# Fitting a nanobody to a helix and a strand edge

A helix lying beside a β-strand poses a mixed chemical problem. At this site on tropinone reductase I, from flowering plants, charged lysine and glutamate side chains sit among nonpolar residues and exposed backbone groups. A binder has to cover the greasy surface while compensating any polar group it takes away from water.

The target sequence: MADSSASNLSQRWSLKGMTALVTGASKGIGHAIVEELAGLGATIHICARNKDDIATCLKNWEAKGYQVTGSVCDVSVPAEREELMKTVSSVFGGKLNILVS

The starting binder, a 126-residue nanobody: EVQLVESGGGLVQPGGSLRLSCAASGFTFSDYMMSWVRQAPGKGLEWIGRIYTSGSTNYNPSLKSLVTISRDNSKNTLYLQMNSLRAEDTATYYCARYRLTFDEESRYFYYAMDYWGQGTTVTVSS

Co-folded model of the target and the binder:
């Protein structure tokens, strides 16, 4: 029964209150980074090109109690990046602490 | 047909405790994040908190010390435990279900409450 010890350590090394945007996060390294950051308490917005992949990830992360939102975005397209950043600003109240590309 | 039916409301004295229940049917309860919301007489809706499918919770900071949300997936039931009740906690209490929604204009996902119960009334009075 290590919940008390894990809780104390989690409070010392917590990302609670931090916000992050992780691009390409529906698969691979981006997905793993979301798991790590959200597990430490960060609030995360992701983007990826495939709508259904995003929906699947968001449902799986909701099941774990992670605070994650997501946009469909091709980051190679400037107009889509601009729209993504407007959404991120709105979702995070203008505060973005961490950006992972 | 999705149905949410709240129960357990009634008259309680200040300082008392009360547990509300929300019986869910017509959907796979264990797959959905759920929420409690209340409305005091003559006031707007006040969000109490949510519970994830994992059982993890997130609360309205102003109510955090007063409430505990829990769920029993084997009974398809959502609970709200309220302690140290005050007259200002007099309200109709609703449970609600979340649904993952996609905003076609902004191209992003969010959770919205799509079904609500009829509510159960709690009156805190000496």

Every structure and binding outcome here comes from computation, not measurement. Residues are numbered sequentially along each chain, without an antibody numbering scheme. In each round, a script makes one or two replacements in the current lead, the best design so far.

## The binding loops along the helix

True or false: changing threonine 53 to serine and tyrosine 111 to tryptophan weakens predicted binding? False. It strengthens, and both replacements enter the current lead.

In CDR2, the binder's second binding loop, Thr53 only grazes the target's Glu62 and Ala63, whereas Ser53 hydrogen-bonds to Glu62 through backbone and side chain. In CDR3, Trp111 rests against Glu62 as the tyrosine did. The binder's Lys64 also ends up near the target's like-charged Lys16. This round alone cannot divide the credit.

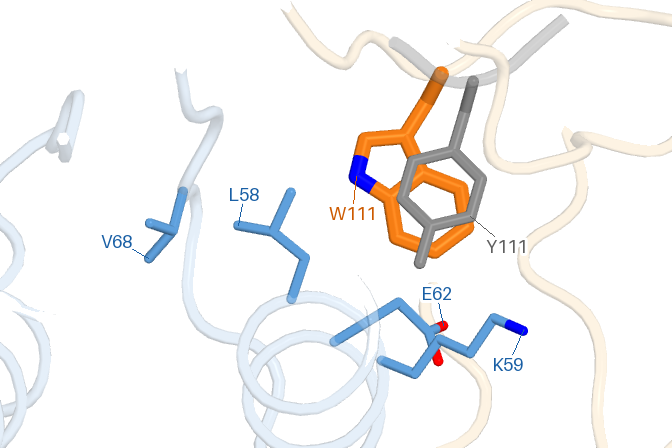
Tyrosine 111 to tryptophan, with the old side chain gray, the new one orange, and target residues Leu58, Lys59, Glu62 and Val68 blue. In every panel, a dashed line is a polar contact in that particular model; the text follows the consensus of the predictions, so the two can differ.

Aspartate 31 to glycine with phenylalanine 102 to methionine: keep or toss? Toss, as modelled binding worsens.

Position 31 in CDR1 hardly reaches the target either way. In CDR3, Phe102 spans the target's Lys51 and Val72, but methionine meets only Lys51. The binder also trades its Glu104 salt bridge with Lys51 for one from Arg107 to target Glu80. Losing the ring may be the cost, though glycine's flexibility could contribute.

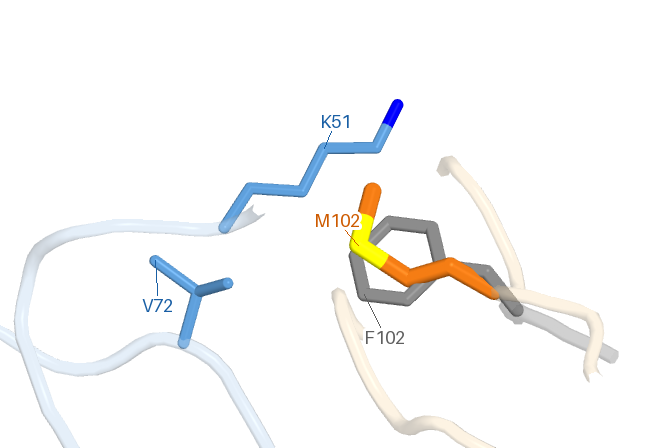
Phenylalanine 102 to methionine, beside target Lys51 and Val72.

Gain, loss or no change from tyrosine 52 to aspartate? A loss of predicted affinity.

The CDR2 tyrosine lies against the target's Glu62 and Gly65, where the helix gives way to a loop. Aspartate gives up Gly65 and puts a negative charge next to Glu62. Repulsion and reduced coverage are both plausible penalties.

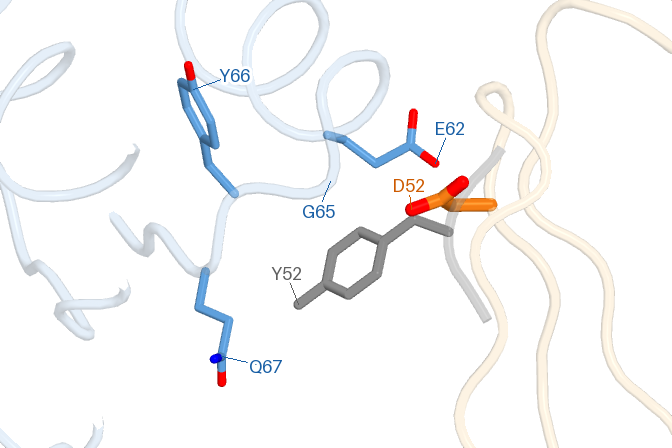
Tyrosine 52 to aspartate, with target Glu62, Gly65, Tyr66 and Gln67.

Could changing phenylalanine 109 to histidine cost the binder some grip? Yes, the computed grip loosens sharply.

Phe109 in CDR3 nestles among the target's Lys51, Ile54, Ala55 and Leu58, while its backbone hydrogen-bonds to that of Gly70 on the strand. A smaller, more polar ring probably suits this largely hydrocarbon patch poorly. The variant cannot be placed reliably on the target, so its contacts are unknown.

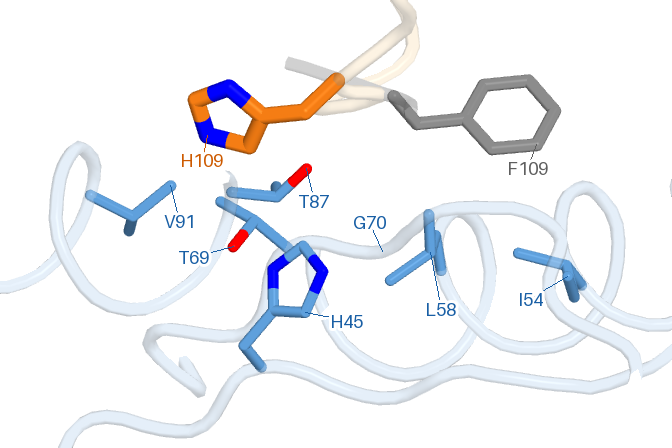
Phenylalanine 109 to histidine, among target residues including Ile54, Leu58 and Gly70.

How does binding fare on changing tyrosine 52 to leucine and leucine 100 to phenylalanine? It is predicted to be badly impaired.

Leu52 still meets the target's Glu62 and Gly65, and Phe100 in CDR3 keeps the helix neighbors Ala55, Leu58 and Lys59. With only small shifts elsewhere, the contacts do not explain so large a drop, and neither replacement can be blamed alone.

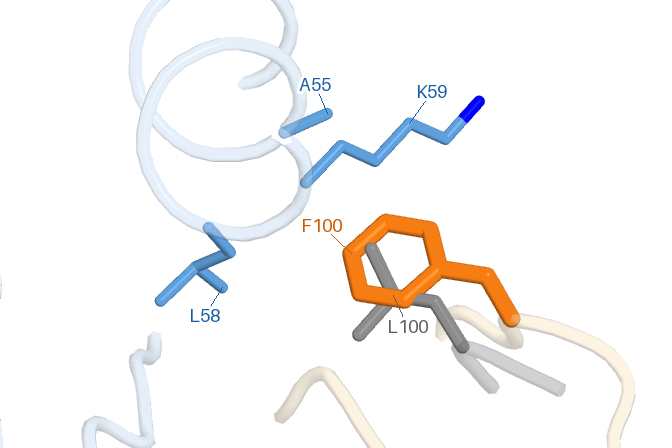
Leucine 100 to phenylalanine, against target Ala55, Leu58 and Lys59.

## The helix end and the loop beyond it

True or false: changing asparagine 58 to glutamine makes a weaker binder? False. Predicted binding barely shifts, and the current lead keeps asparagine.

Asn58 in CDR2 touches the target's Gln67, and the longer glutamine forms a hydrogen bond with it. Such a bond may do little more than replace those the amides would make with water.

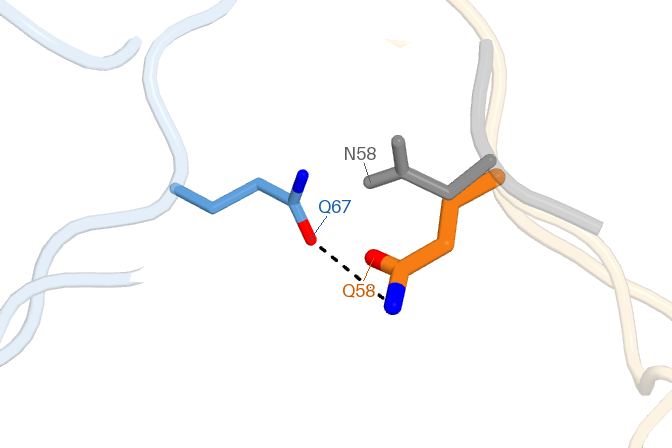
Asparagine 58 to glutamine, next to target Gln67.

Methionine 33 to tyrosine: keep or toss? Either would do, since computed binding is about the same. Methionine stays.

Met33 in CDR1 leans on the target's Glu62. Tyrosine also reaches Lys59 and hydrogen-bonds to its backbone, and the binder shifts position. Glu62 gains a salt bridge with the binder's Arg50 and a hydrogen bond with Tyr98, but loses its bonds to Ser53. The exchanges seem to cancel.

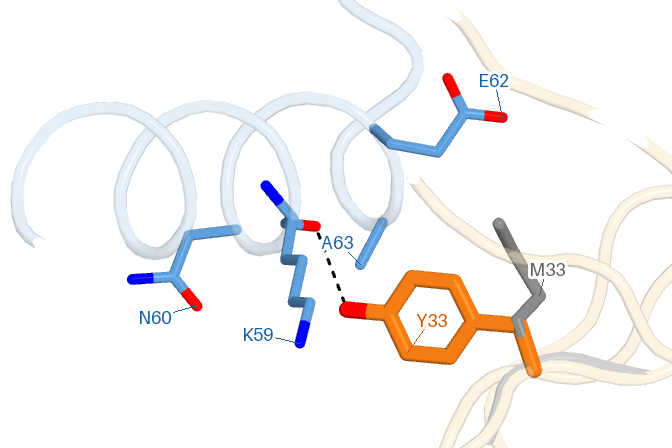
Methionine 33 to tyrosine, with the old binder laid onto the new pose, near target Lys59, Asn60, Glu62 and Ala63.

Gain, loss or no change from tyrosine 32 to valine? Essentially no predicted change, so tyrosine remains.

Both side chains only skim the target's Glu62, which suggests this CDR1 position contributes little directly. A new contact between the binder's Trp111 and target Lys59 brings no clear benefit.

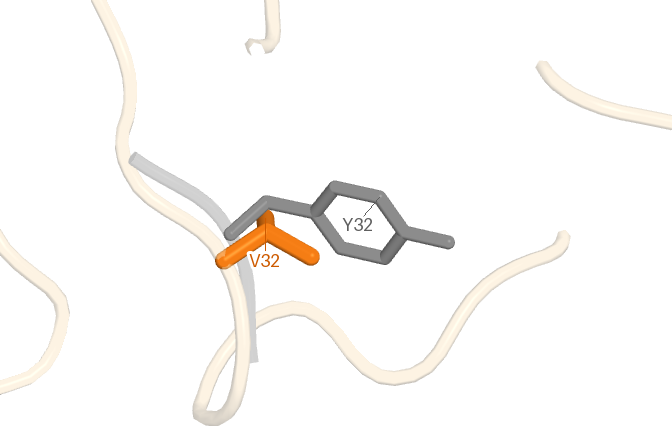
Tyrosine 32 to valine, with no target residue close enough to draw.

Could changing tyrosine 52 to phenylalanine loosen the binder's hold? No, the modelled hold tightens, and Phe52 joins the current lead.

Without its hydroxyl, the ring keeps the target's Glu62 and Gly65 and adds Tyr66 and Gln67. The binder's Arg50 also gains a hydrogen bond to Gln67. The plain ring probably settles more closely against the loop, with no polar tip to accommodate.

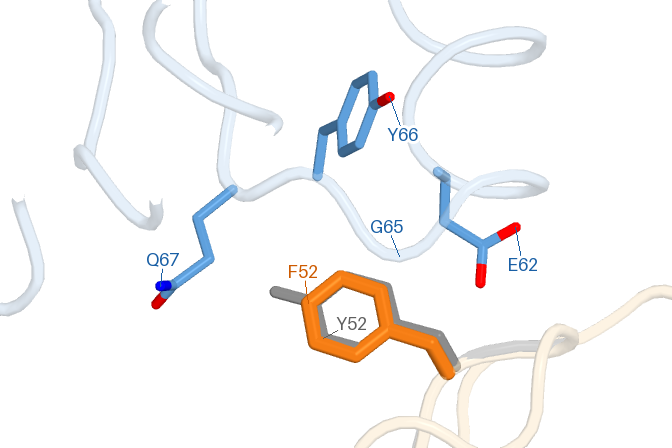
Tyrosine 52 to phenylalanine, with target Glu62, Gly65, Tyr66 and Gln67.

What happens to binding on returning serine 53 to threonine? It is impaired in the prediction, and serine stays.

Threonine preserves the hydrogen bonds to the target's Glu62 and adds packing against it, so no lost contact explains the result. Its extra methyl group, branching close to the backbone, may fit awkwardly here.

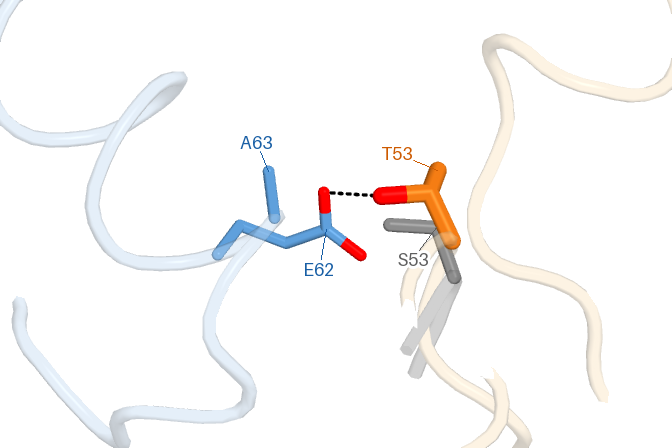
Serine 53 to threonine, beside target Glu62 and Ala63.

True or false: changing serine 54 to asparagine weakens the interaction? False. The interaction is predicted to strengthen, and Asn54 is carried forward.

The CDR2 serine scarcely reaches the target's Ala63, Lys64 and Gly65. Asparagine sits against Ala63 and Lys64 and hydrogen-bonds to the Lys64 backbone. A helix's last turn has carbonyls without helical partners, which may be why a short amide suits this spot.

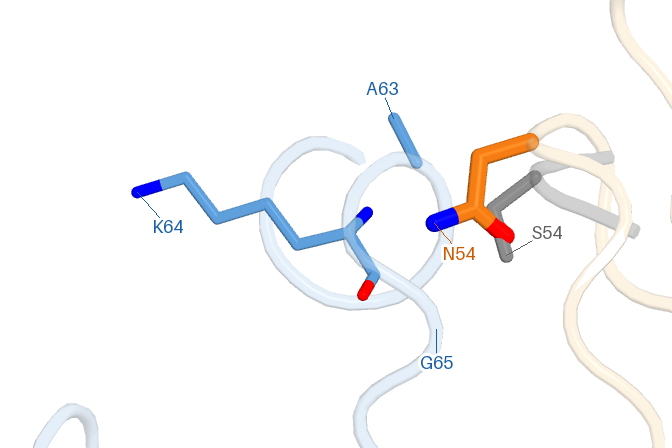
Serine 54 to asparagine, near target Ala63, Lys64 and Gly65.

## CDR3 and the neighbors of Glu62

Serine 106 to threonine with tyrosine 108 to alanine: keep or toss? It hardly matters to expected binding, and the current lead stands.

Position 106 in CDR3 is marginal before and after. Tyr108 covers the target's His45, Ser71, Thr87 and Val91, of which alanine retains only Ser71, and the binder's Arg50 and Trp111 lose contacts too. The contacts do not explain why so much can go at so little cost.

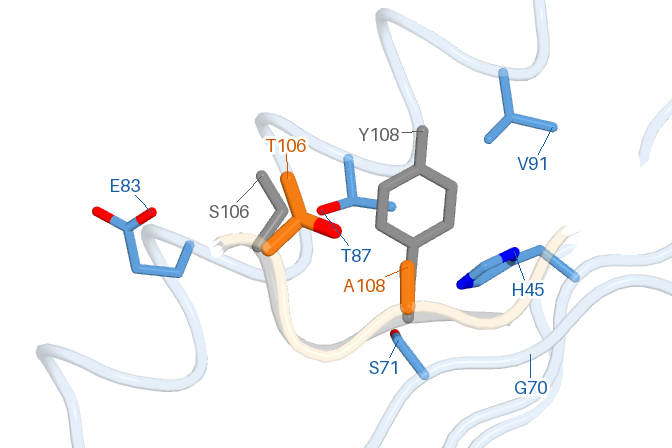
Tyrosine 108 to alanine and serine 106 to threonine, with target residues including His45, Ser71, Thr87 and Val91.

Gain, loss or no change from serine 53 to proline? No real change in computed binding, and serine is retained.

Proline has neither a hydroxyl nor a backbone NH, so it gives up the hydrogen bonds to the target's Glu62 and rests against Glu62 and Ala63. The binder's Met33 picks up a backbone hydrogen bond to Glu62, perhaps compensating.

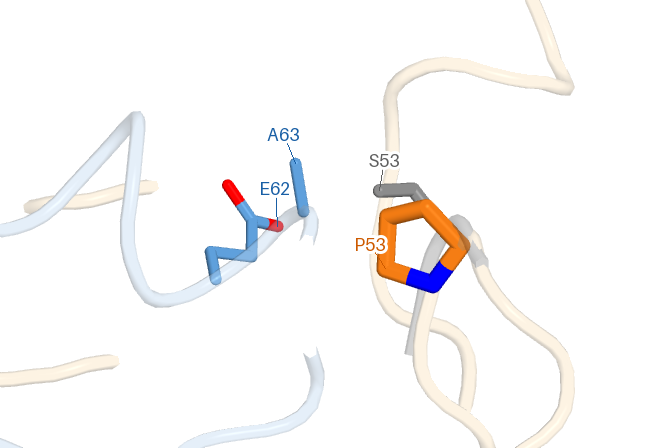
Serine 53 to proline, beside target Glu62 and Ala63.

Could changing serine 53 to methionine and arginine 107 to tyrosine cost some grip? Yes, a great deal of the predicted grip goes.

Like proline, Met53 trades hydrogen bonds for contact with the target's Glu62 and Ala63, and here the binder's Phe52 also loses target Tyr66. In CDR3, Tyr107 keeps arginine's backbone bond to target Val72 but no longer packs against it. Crowding at 53 or poorer packing at 107 could be responsible.

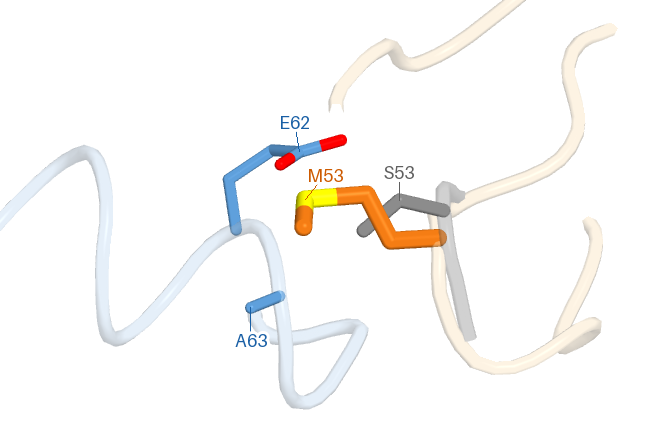
Serine 53 to methionine, beside target Glu62 and Ala63.

How does binding respond to changing glutamate 104 to aspartate? It is about unchanged in the model, so glutamate stays.

Glu104 in CDR3 forms a salt bridge with the target's Lys51, while the shorter aspartate finds no lasting partner. The bridge appears to be worth little, as is common when water competes for both charges.

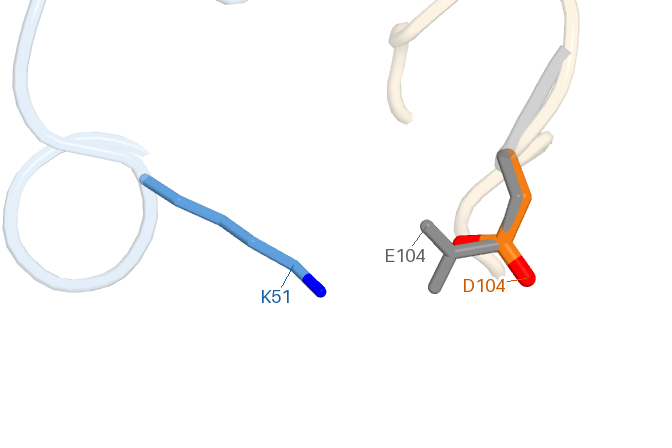
Glutamate 104 to aspartate, with target Lys51.

True or false: changing methionine 33 to arginine makes a weaker binder? True, predicted binding weakens.

Arginine keeps methionine's contact with the target's Glu62 and adds a salt bridge. Meanwhile, the binder's Ser53 loses its bonds to Glu62, and Phe52 loses target Tyr66. Tyrosine at 33 also displaced the Ser53 bonds without a net penalty, so the cost may lie partly in stripping water from arginine's charge.

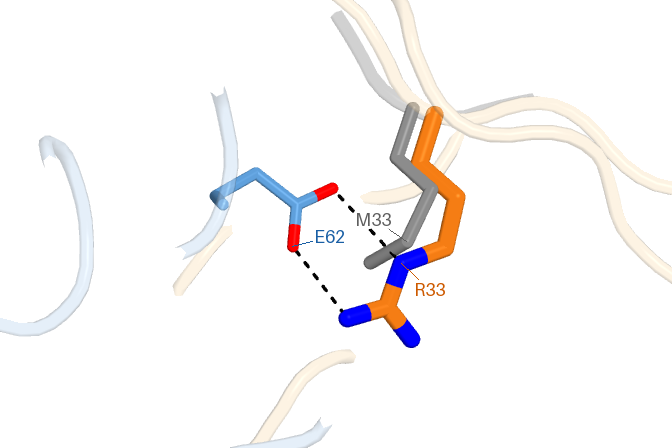
Methionine 33 to arginine, next to target Glu62.

## CDR2 at the turn out of the helix

Asparagine 54 to tyrosine: keep or toss? Toss, because computed binding becomes far worse.

Tyrosine still touches the target's Ala63 and Lys64 but lacks the hydrogen bond to the Lys64 backbone. Packing against target Tyr66, Gln67 and His45 is lost elsewhere. The bulky ring probably disturbs how the binder sits, as well as removing a well-placed amide.

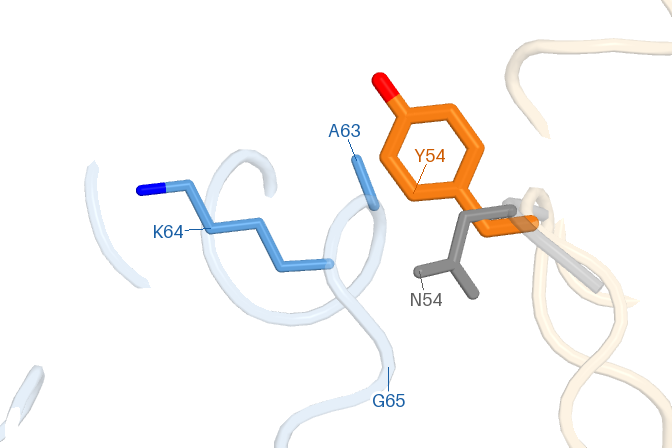
Asparagine 54 to tyrosine, near target Ala63, Lys64 and Gly65.

Gain, loss or no change from phenylalanine 52 to tryptophan? A loss in modelled binding.

Tryptophan keeps the target's Glu62 and Gly65, reaches Gln67 and hydrogen-bonds to the Tyr66 backbone. However, the binder's Arg50 loses its bond to Gln67, and Asn54 no longer packs against target Ala63 and Lys64. The larger ring seems to gain at its neighbors' expense.

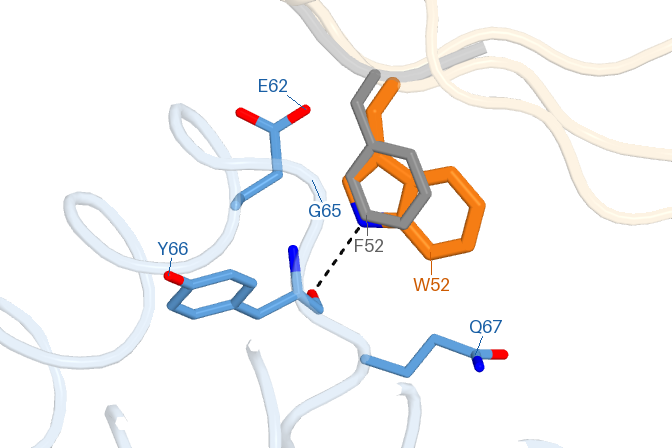
Phenylalanine 52 to tryptophan, with target Glu62, Gly65, Tyr66 and Gln67.

Could changing tyrosine 32 to phenylalanine and asparagine 54 to phenylalanine loosen the hold? Yes, the predicted hold is much weaker.

Position 32 stays peripheral. Phe54 meets only the target's Ala63, losing both the packing and the hydrogen bond at Lys64, while the binder's Phe52 and Trp111 also shed contacts. The replacements are not separated here, but the similar result with Tyr54 makes position 54 the likelier cause.

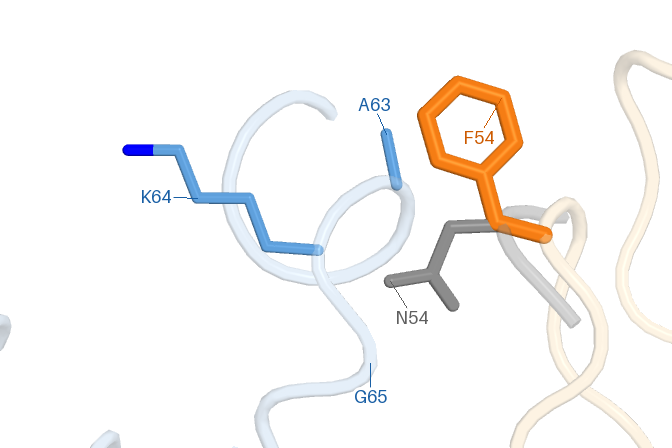
Asparagine 54 to phenylalanine, near target Ala63, Lys64 and Gly65.

## The whole interface

The best design overall carries tyrosine 52 to phenylalanine, threonine 53 to serine, serine 54 to asparagine and tyrosine 111 to tryptophan. It is predicted to bind far better than the starting nanobody, and its interface is modelled with confidence.

Its sequence: EVQLVESGGGLVQPGGSLRLSCAASGFTFSDYMMSWVRQAPGKGLEWIGRIFSNGSTNYNPSLKSLVTISRDNSKNTLYLQMNSLRAEDTATYYCARYRLTFDEESRYFYWAMDYWGQGTTVTVSS

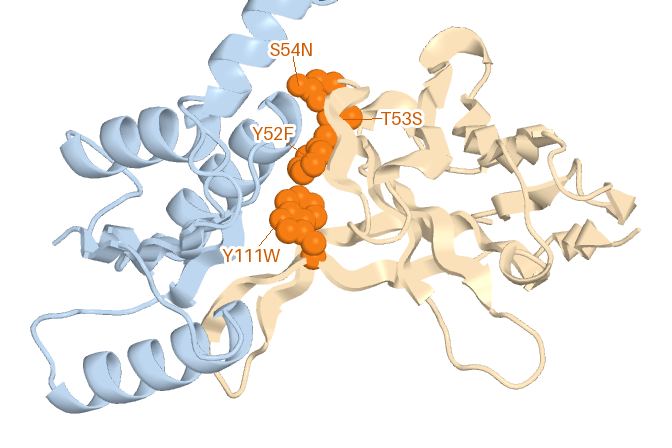
The final complex, with the target pale blue, the binder pale orange and the side chains that differ from the start as orange spheres.

Along the helix and strand, the predictions favor a CDR3 that combines nonpolar packing with backbone hydrogen bonds. Phe109 is the clearest anchor, and histidine is a poor substitute. Leu100 and Phe102 cover neighboring surface and seem worth preserving, though each was changed only in a pair. Binder residues 107, 109 and 111 bond to the target backbone at Val72, Gly70 and Val68, respectively, although tryptophan's own contribution at 111 was never isolated.

At the helix end, the predictions favor a closely sized CDR2. That means a plain phenyl ring at 52, a compact serine or proline at 53, and asparagine at 54 to reach the backbone of target Lys64. They disfavor aspartate or tryptophan at 52, threonine at 53, aromatic rings at 54 and arginine at 33.

Binder positions 32, 58, 104, 106 and 108 tolerate the replacements tried. An extra hydrogen bond or salt bridge does not reliably improve predicted binding at this site, so each one is best weighed against the neighboring contacts it displaces.